# Reshaping a Helical Minibinder on a Flavodoxin Family Protein

The surface in question is a patch on a flavodoxin family protein, where two helices flank a strand and its neighboring loops. Oily side chains lie among charged ones, so a binder here must satisfy both. The binder is a 63-residue helical minibinder. Structures and binding changes alike came from a prediction model's view of the interface; nothing was measured in the lab.

Target sequence: MEILVINDSPRKGGNTEILLDTMIAGAQEAGATISKVELRSLDVSPCRACDACKSTGKCVQKDDMEDLLSKMKRCDVWILGTPVYWWGPTAQLKAFIDRWYGVSRDIFKNRKFALVIPLGSSNPKTAQHVLGMFEDISAYLGMKQIGTLLAPGVYERGEAKTRPDLLEEATKLGKLIAGQSTKGKRN

Starting binder sequence: MPKYDELMMYRIAFAVAHTGSAEKAAQYFKNQGEDISERTIRAYMKEVKKAFPELLRRYGLID

Modelled complex:
Amino acid sequence: MEILVINDSPRKGGNTEILLDTMIAGAQEAGATISKVELRSLDVSPCRACDACKSTGKCVQKDDMEDLLSKMKRCDVWILGTPVYWWGPTAQLKAFIDRWYGVSRDIFKNRKFALVIPLGSSNPKTAQHVLGMFEDISAYLGMKQIGTLLAPGVYERGEAKTRPDLLEEATKLGKLIAGQSTKGKRN
Amino acid sequence: MPKYDELMMYRIAFAVAHTGSAEKAAQYFKNQGEDISERTIRAYMKEVKKAFPELLRRYGLID
């Protein structure tokens, strides 16, 4: 099994990265191959709504989205990590998602994915709109959300390292995702 | 073959925690295109509570 991990942490050592790396370690222990992407390091511009993709099936923007799409198609499962900024995902993650407009629906149908969402608030409802966005997107595109690590109460950069409950859950979810059978049809 | 898929139990644990009930969790799965009934969810809850107690406790579903 190959897993694409998209880290949308705006800086190194952030809670998103810590939880994703912990999940990766669990997945690798269970035998998964990991393709990790640091979204902050990529040039992925937002969709400009030009509709040029309607005639070609491809976005006209020449940036890092093309290589990222290749990884999305190749990998069996996607893990997306985002902190909660102003009750939403980061602007970078949303720009990436907006580019899905120019992508064939085939790569999304029956696509398994998981979310990792740290938040400073101790109230998990602060993530409700991020979760709701992915629920509607996945229902619309036919994707399957197979895991969600919601990590409330991590305020400071690196604070996730002091939360063994969250680290244990991240490791376990990584192992469970990687341990899945691939005997079902792939997209 | 295991009788309980542990990833499925994790998904059930989250769905019940997120929505607040087995009935609402069944609708959550149905909206995702999966036909997992409330009855099935309730039948799994003993094993779900055993496998993922900290998740359920975080959301106040168990003590």

The binder's first helix did much of the work in the starting model. Its Leu7 lay against the target's Ile146, Leu176 and Gln180, Tyr10 contacted Thr148, Glu169 and Leu173, and Phe14 covered Leu131 and Thr148. Farther along, His18 touched Leu131 and hydrogen-bonded to Glu135. Elsewhere, the binder's Tyr28 met Glu135, Phe52 met Lys172, and Arg58 formed a salt bridge with Glu169. Below, "the parent sequence" means the best design so far, and each mutant is compared with it.

## Leu7Val

With Leu7Val in place, the binder plausibly bound the target worse than the parent sequence, so Leu7 stayed. In the parent sequence, Leu7 of helix 1 reached the target's Ile146, Leu176 and Gln180. Val7 kept the last two but lost Ile146. Valine is oily too, but smaller, and the likely cost was lost hydrophobic contact.

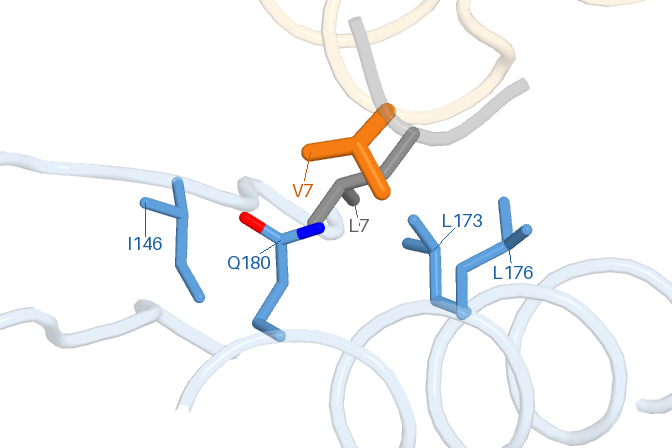
Leu7Val, with the old side chain in gray, the new one in orange and the target's Ile146, Leu173, Leu176 and Gln180 in blue. These views use one predicted model apiece and draw its polar contacts as dashes; only those that persist from model to model count as bonds in the text.

## Phe14Asn/Arg58Gln

The mutant with Phe14Asn and Arg58Gln was predicted to bind the target less avidly than the parent sequence, and neither mutation was carried forward. Phe14, on helix 1, had covered the target's Leu131 and Thr148. Asn14 hydrogen-bonded to Thr148 but left Leu131. On helix 4, Gln58 still touched Pro152, but the salt bridge from Arg58 to Glu169 was gone. A neutral side chain cannot replace that charge pairing, which may have contributed, though the pair does not show which mutation mattered more.

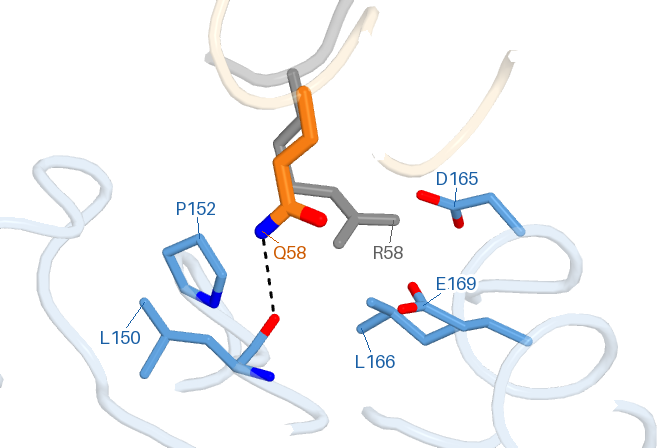
Arg58Gln, drawn with the target's Leu150, Pro152, Asp165, Leu166 and Glu169.

## Phe52Tyr

The predicted call on Phe52Tyr was enhanced binding, and the mutation entered the parent sequence. Position 52 sits in a loop, near the target's Lys172. Curiously, Tyr52 made less contact with that lysine than Phe52 had. Nearby, the binder's Tyr10 gave up its contacts with Thr148 and its hydrogen bond to Glu169, and took up Lys172 and Leu176 instead, while Gln32 gained contact with Ser138. These shifts do not clearly explain the improvement.

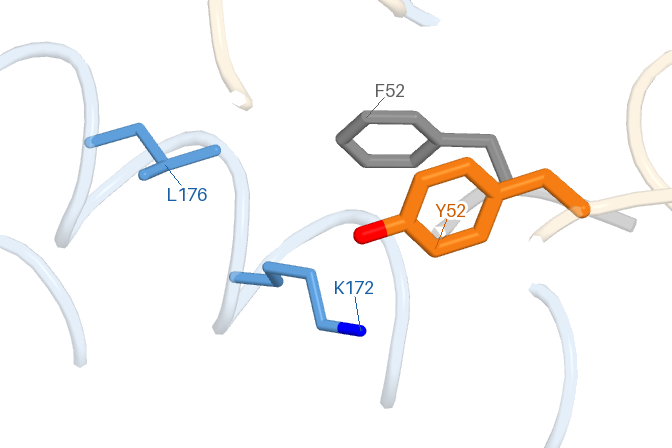
Phe52Tyr, drawn with the target's Lys172 and Leu176.

## His18Val/Asn31Met

Predicted affinity for the target following His18Val and Asn31Met, with the parent sequence as reference, decreased sharply; both were dropped. His18, near the end of helix 1, had contacted the target's Leu131 and hydrogen-bonded to Glu135. Val18 kept only faint contact with either. On helix 2, Met31 gained contact with Ala139, while the neighboring Gln32 lost Ser138 and its hydrogen bond to the backbone of Gln145. Valine cannot hydrogen-bond through its side chain, so Glu135 probably went unsatisfied, but the two mutations were not separated.

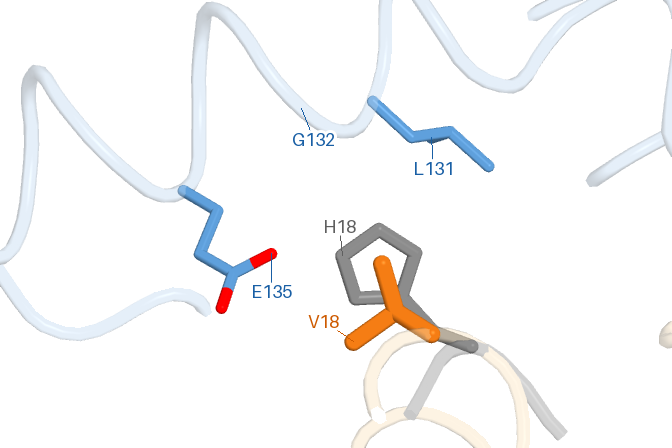
His18Val, drawn with the target's Leu131, Gly132 and Glu135.

## Phe14Trp

Phe14Trp was predicted to render the binder less potent at binding the target, so Phe14 remained in the parent sequence. Trp14 still covered Leu131 and Thr148, just as Phe14 had. The changes came around it: the binder's Tyr10 regained hydrogen bonds to Glu169 and the backbone of Thr148 but left Lys172, and Gln32 lost its contacts with Ser138 and Gln145. Tryptophan is larger than phenylalanine, and the extra bulk may have disturbed its neighbors.

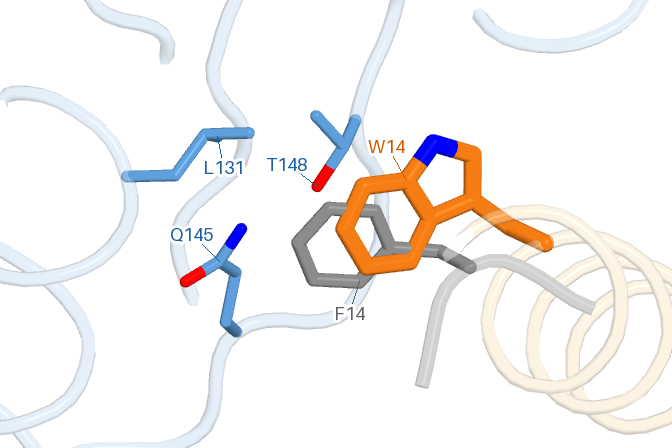
Phe14Trp, drawn with the target's Leu131, Gln145 and Thr148.

## Gln32Phe/Leu55His

With Gln32Phe and Leu55His in place, the binder plausibly bound the target far worse, and the parent sequence was unchanged. Gln32, on helix 2, had touched Ser138 and hydrogen-bonded to the backbone of Gln145. Phe32 spread over Glu135, Ser138 and Ala139 but lost that hydrogen bond. On helix 4, His55 made firmer contact with the target's Glu169 than Leu55 had. More contact did not mean better predicted binding; one plausible cost was replacing a polar side chain with an oily one in polar surroundings. The pair leaves the blame undivided.

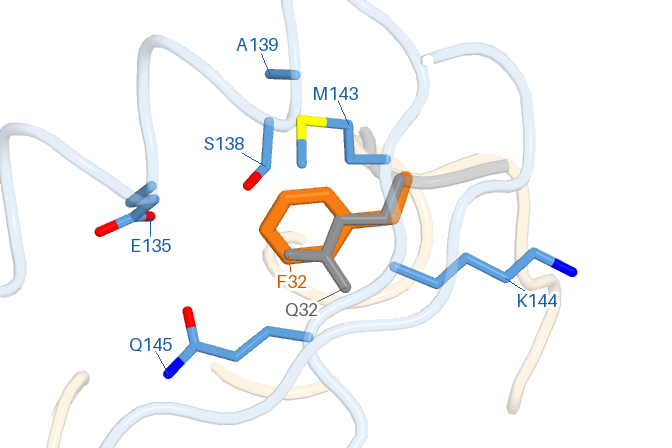
Gln32Phe, drawn with the target's Glu135, Ser138, Ala139, Met143, Lys144 and Gln145.

## Tyr28Trp/Tyr52Phe

The mutant with Tyr28Trp and Tyr52Phe was predicted to bind the target about as avidly as the parent sequence, so neither mutation was adopted. On helix 2, Trp28 kept the contact with Glu135 and added Gln145. In the loop, Phe52, a return to the starting residue, had no steady contact with the target. A benefit at one position may have offset a cost at the other, but the pair alone cannot show it.

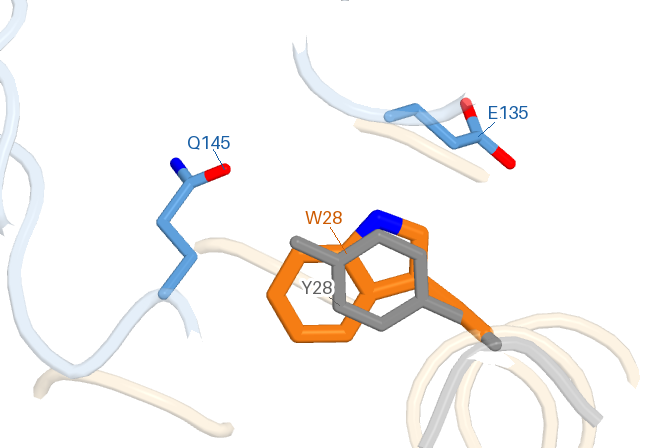
Tyr28Trp, drawn with the target's Glu135 and Gln145.

## His18Arg/Tyr28Trp

The predicted call on His18Arg with Tyr28Trp was enhanced binding, and both mutations joined the parent sequence. Arg18 kept the contact with Leu131, formed a salt bridge with Glu135 and hydrogen-bonded to the backbone of Gln128. Trp28 touched Glu135 and Gln145 and also hydrogen-bonded to Glu135. Arginine's positive charge suits the negative glutamate, a likely part of the gain, though the mutations arrived together.

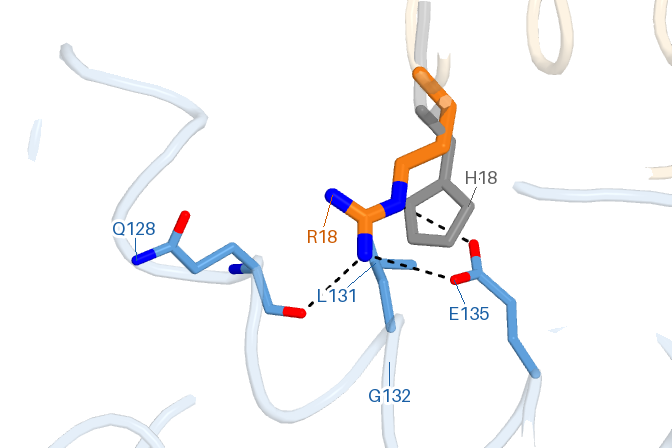
His18Arg, drawn with the target's Gln128, Leu131, Gly132 and Glu135.

## Leu55His

Predicted affinity for the target following Leu55His, with the new parent sequence as reference, decreased, and Leu55 was kept. This time the mutation stood alone. Leu55, on helix 4, had only grazed the target's Glu169, whereas His55 formed a hydrogen bond with it. On contacts alone that looks like an improvement, so the contacts do not explain the loss.

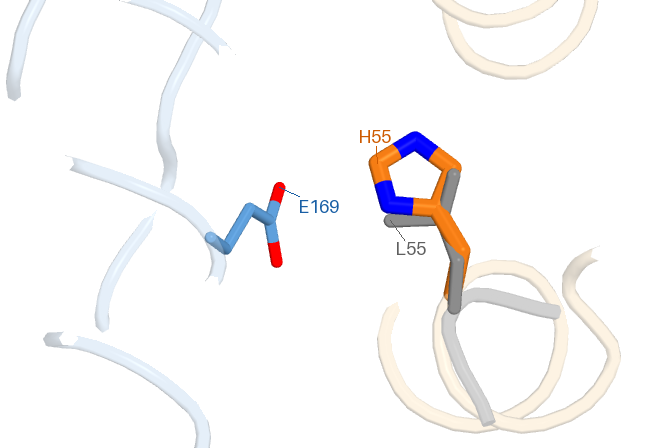
Leu55His, drawn with the target's Glu169.

## Leu7Met/Arg18Met

Leu7Met and Arg18Met together were predicted to render the binder far less potent at binding the target, and both were set aside. Met7 kept Leu176 and Gln180 and added Ile177. Met18 kept only Leu131, losing the salt bridge with Glu135 and the hydrogen bond to the backbone of Gln128. Trp28 also lost its hydrogen bond to Glu135. Methionine carries no charge to pair with the glutamate, which may account for some of the drop, but the share due to Leu7Met is unknown.

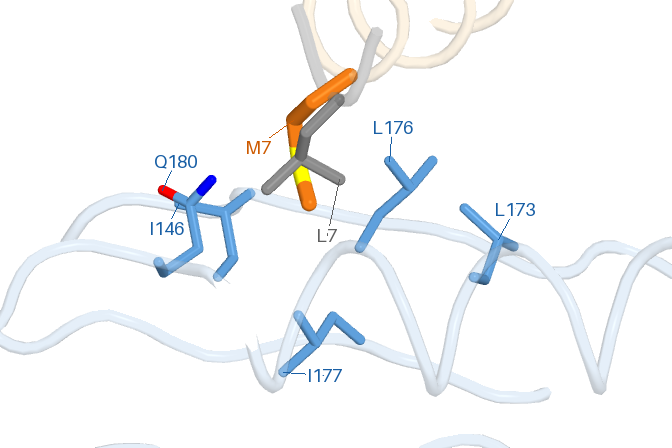
Leu7Met, drawn with the target's Ile146, Leu173, Leu176, Ile177 and Gln180.

## Leu7Thr

With Leu7Thr in place, the binder plausibly bound the target far worse, so Leu7 stayed once more. Leu7 had been in contact with Leu176 and Gln180. Thr7 hydrogen-bonded to Gln180 but lost Leu176. Threonine is smaller and more polar than leucine, and the new hydrogen bond probably did not repay the lost hydrophobic contact.

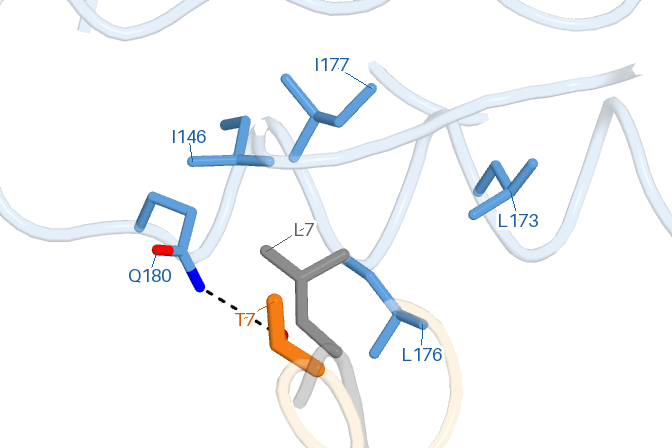
Leu7Thr, drawn with the target's Ile146, Leu173, Leu176, Ile177 and Gln180.

## Asp5Ile/Glu34Gly

The mutant with Asp5Ile and Glu34Gly was predicted to bind the target far less avidly than the parent sequence, which was kept. Position 5 had no steady contact with the target before or after. Glu34, in a loop, had lain against Lys144, and Gly34 had no side chain with which to do so. Losing a negative group beside a positive lysine is a plausible cost. Yet Arg11 also lost its hydrogen bond to the backbone of Gln145, and Asp5Ile cannot be excluded as a cause.

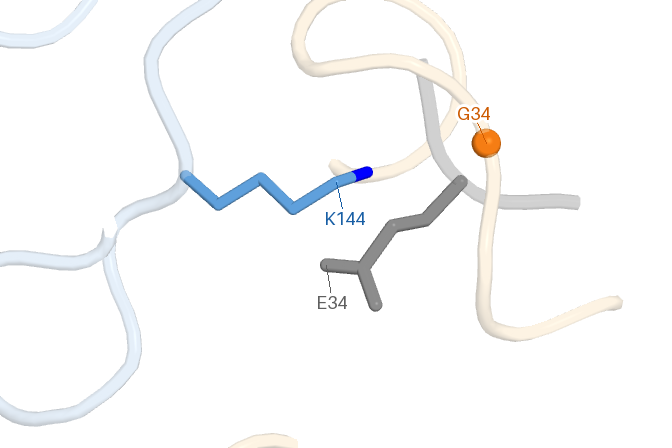
Glu34Gly, drawn with the target's Lys144.

## Tyr10Phe/Leu56Ala

The predicted call on Tyr10Phe with Leu56Ala was essentially no change in binding, so neither was carried forward. Phe10, on helix 1, held on to Lys172, Leu173 and Leu176 and gave up only Glu169. Position 56, on helix 4, had no steady contact with the target in either form. Phenylalanine keeps tyrosine's aromatic ring without its hydroxyl, which may be why most of the contact survived.

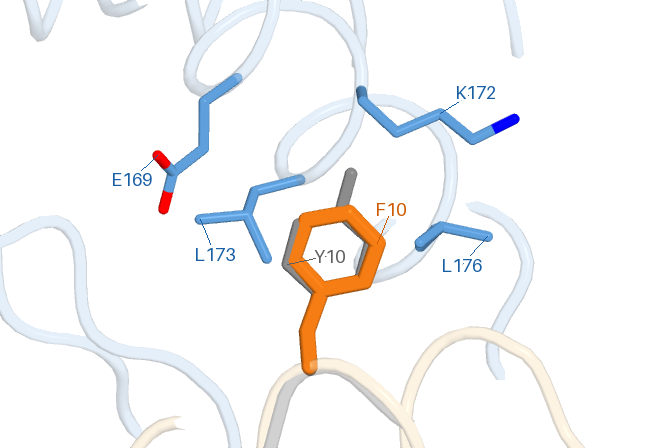
Tyr10Phe, drawn with the target's Glu169, Lys172, Leu173 and Leu176.

## Gly33Ala

Predicted affinity for the target following Gly33Ala, with the parent sequence as reference, was maintained, and Gly33 was left in place. This loop residue only skimmed Lys144, as did Ala33. The added methyl group is small, which fits the lack of effect, although the nearby Gln32 did pick up contact with Gln145.

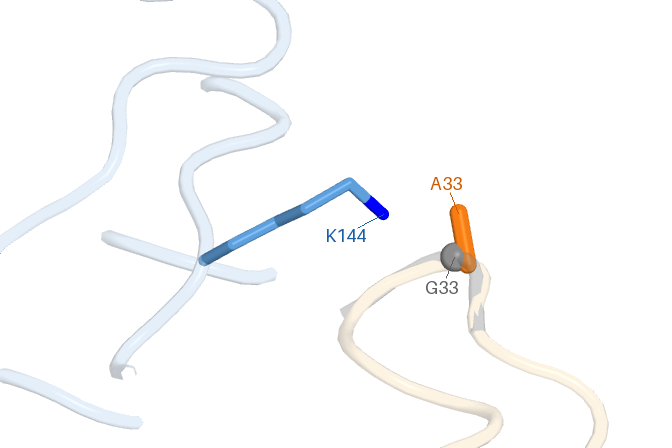
Gly33Ala, drawn with the target's Lys144.

## Tyr10Gln

Tyr10Gln was predicted to render the binder less potent at binding the target, and Tyr10 was retained. Tyr10 had contacted Glu169, Lys172, Leu173 and Leu176. Gln10 lost the first and kept only weak contact with the others. Glutamine is polar and has no aromatic ring, so it probably covered the leucines poorly.

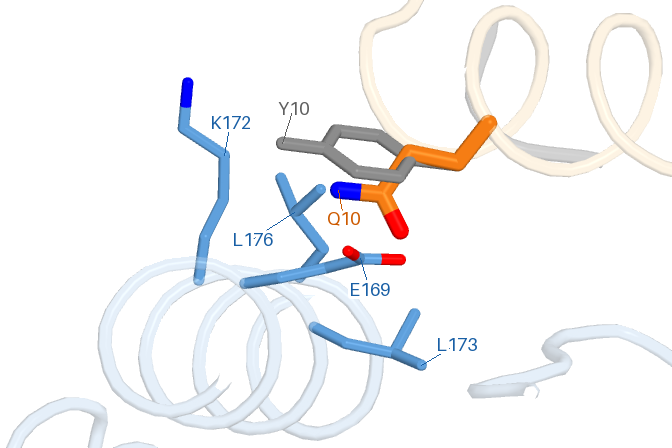
Tyr10Gln, drawn with the target's Glu169, Lys172, Leu173 and Leu176.

## Tyr10Phe/Phe14Trp

With Tyr10Phe and Phe14Trp in place, the binder plausibly bound the target better than the parent sequence, and both mutations were adopted. Phe10 again lay against Lys172, Leu173 and Leu176. Trp14 covered Leu131 and Thr148 and now reached Leu150. Around them, Tyr52 contacted Lys172, Leu55 contacted Glu169, and Arg58 hydrogen-bonded to the backbone of Leu150 while losing a salt bridge with Asp165. The larger aromatic surface of tryptophan may have helped. Phe14Trp alone had fared worse, but in an earlier parent sequence, so the difference cannot be pinned on Tyr10Phe.

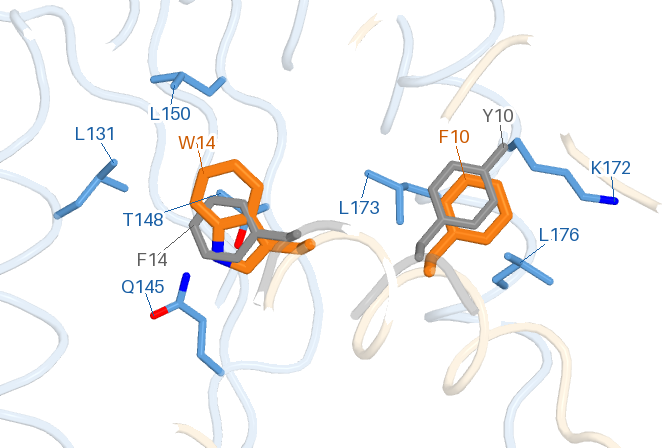
Tyr10Phe and Phe14Trp, drawn with the target's Leu131, Gln145, Thr148, Leu150, Lys172, Leu173 and Leu176.

## The Best Design

This last mutant was the best of the series, with predicted binding far better than the starting design's. It carried Tyr10Phe, Phe14Trp, His18Arg, Tyr28Trp and Phe52Tyr.

Final binder sequence: MPKYDELMMFRIAWAVARTGSAEKAAQWFKNQGEDISERTIRAYMKEVKKAYPELLRRYGLID

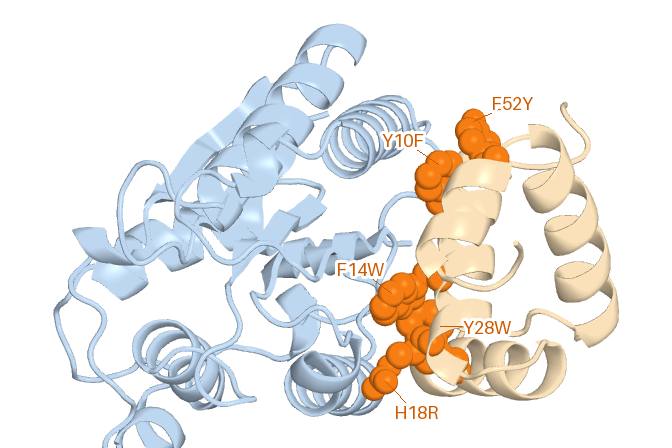
The whole final complex, with the target in pale blue, the binder in pale orange and the side chains that differ from the start shown as orange spheres.

## What This Target Wants from a Binder

The predictions favored an oily face on helix 1. Position 7 wanted leucine: valine was worse and threonine far worse, while methionine was tested only alongside another mutation. Position 10 wanted an aromatic ring against Lys172, Leu173 and Leu176, and glutamine was a poor substitute. Position 14 suited an aromatic residue over Leu131 and Thr148, with tryptophan favored only in the later setting, together with Phe10.

Charge mattered around that face. Arginine at position 18 could pair with Glu135, and both designs with an uncharged, oily residue there fell far behind, though each carried a second mutation. Trp28 was part of a winning pair, so its own contribution is unsettled. Glu34 beside Lys144 and Arg58 near Glu169 are sensible to keep, on evidence that also comes from pairs.

Tyrosine at position 52 and leucine at position 55 were favored when tested singly, for reasons the contacts did not make clear. The predictions advised against trimming or polarizing position 7, removing the ring at position 10, and trusting a new contact as proof of a gain: His55 and Thr7 each formed a hydrogen bond, and both were predicted to bind worse.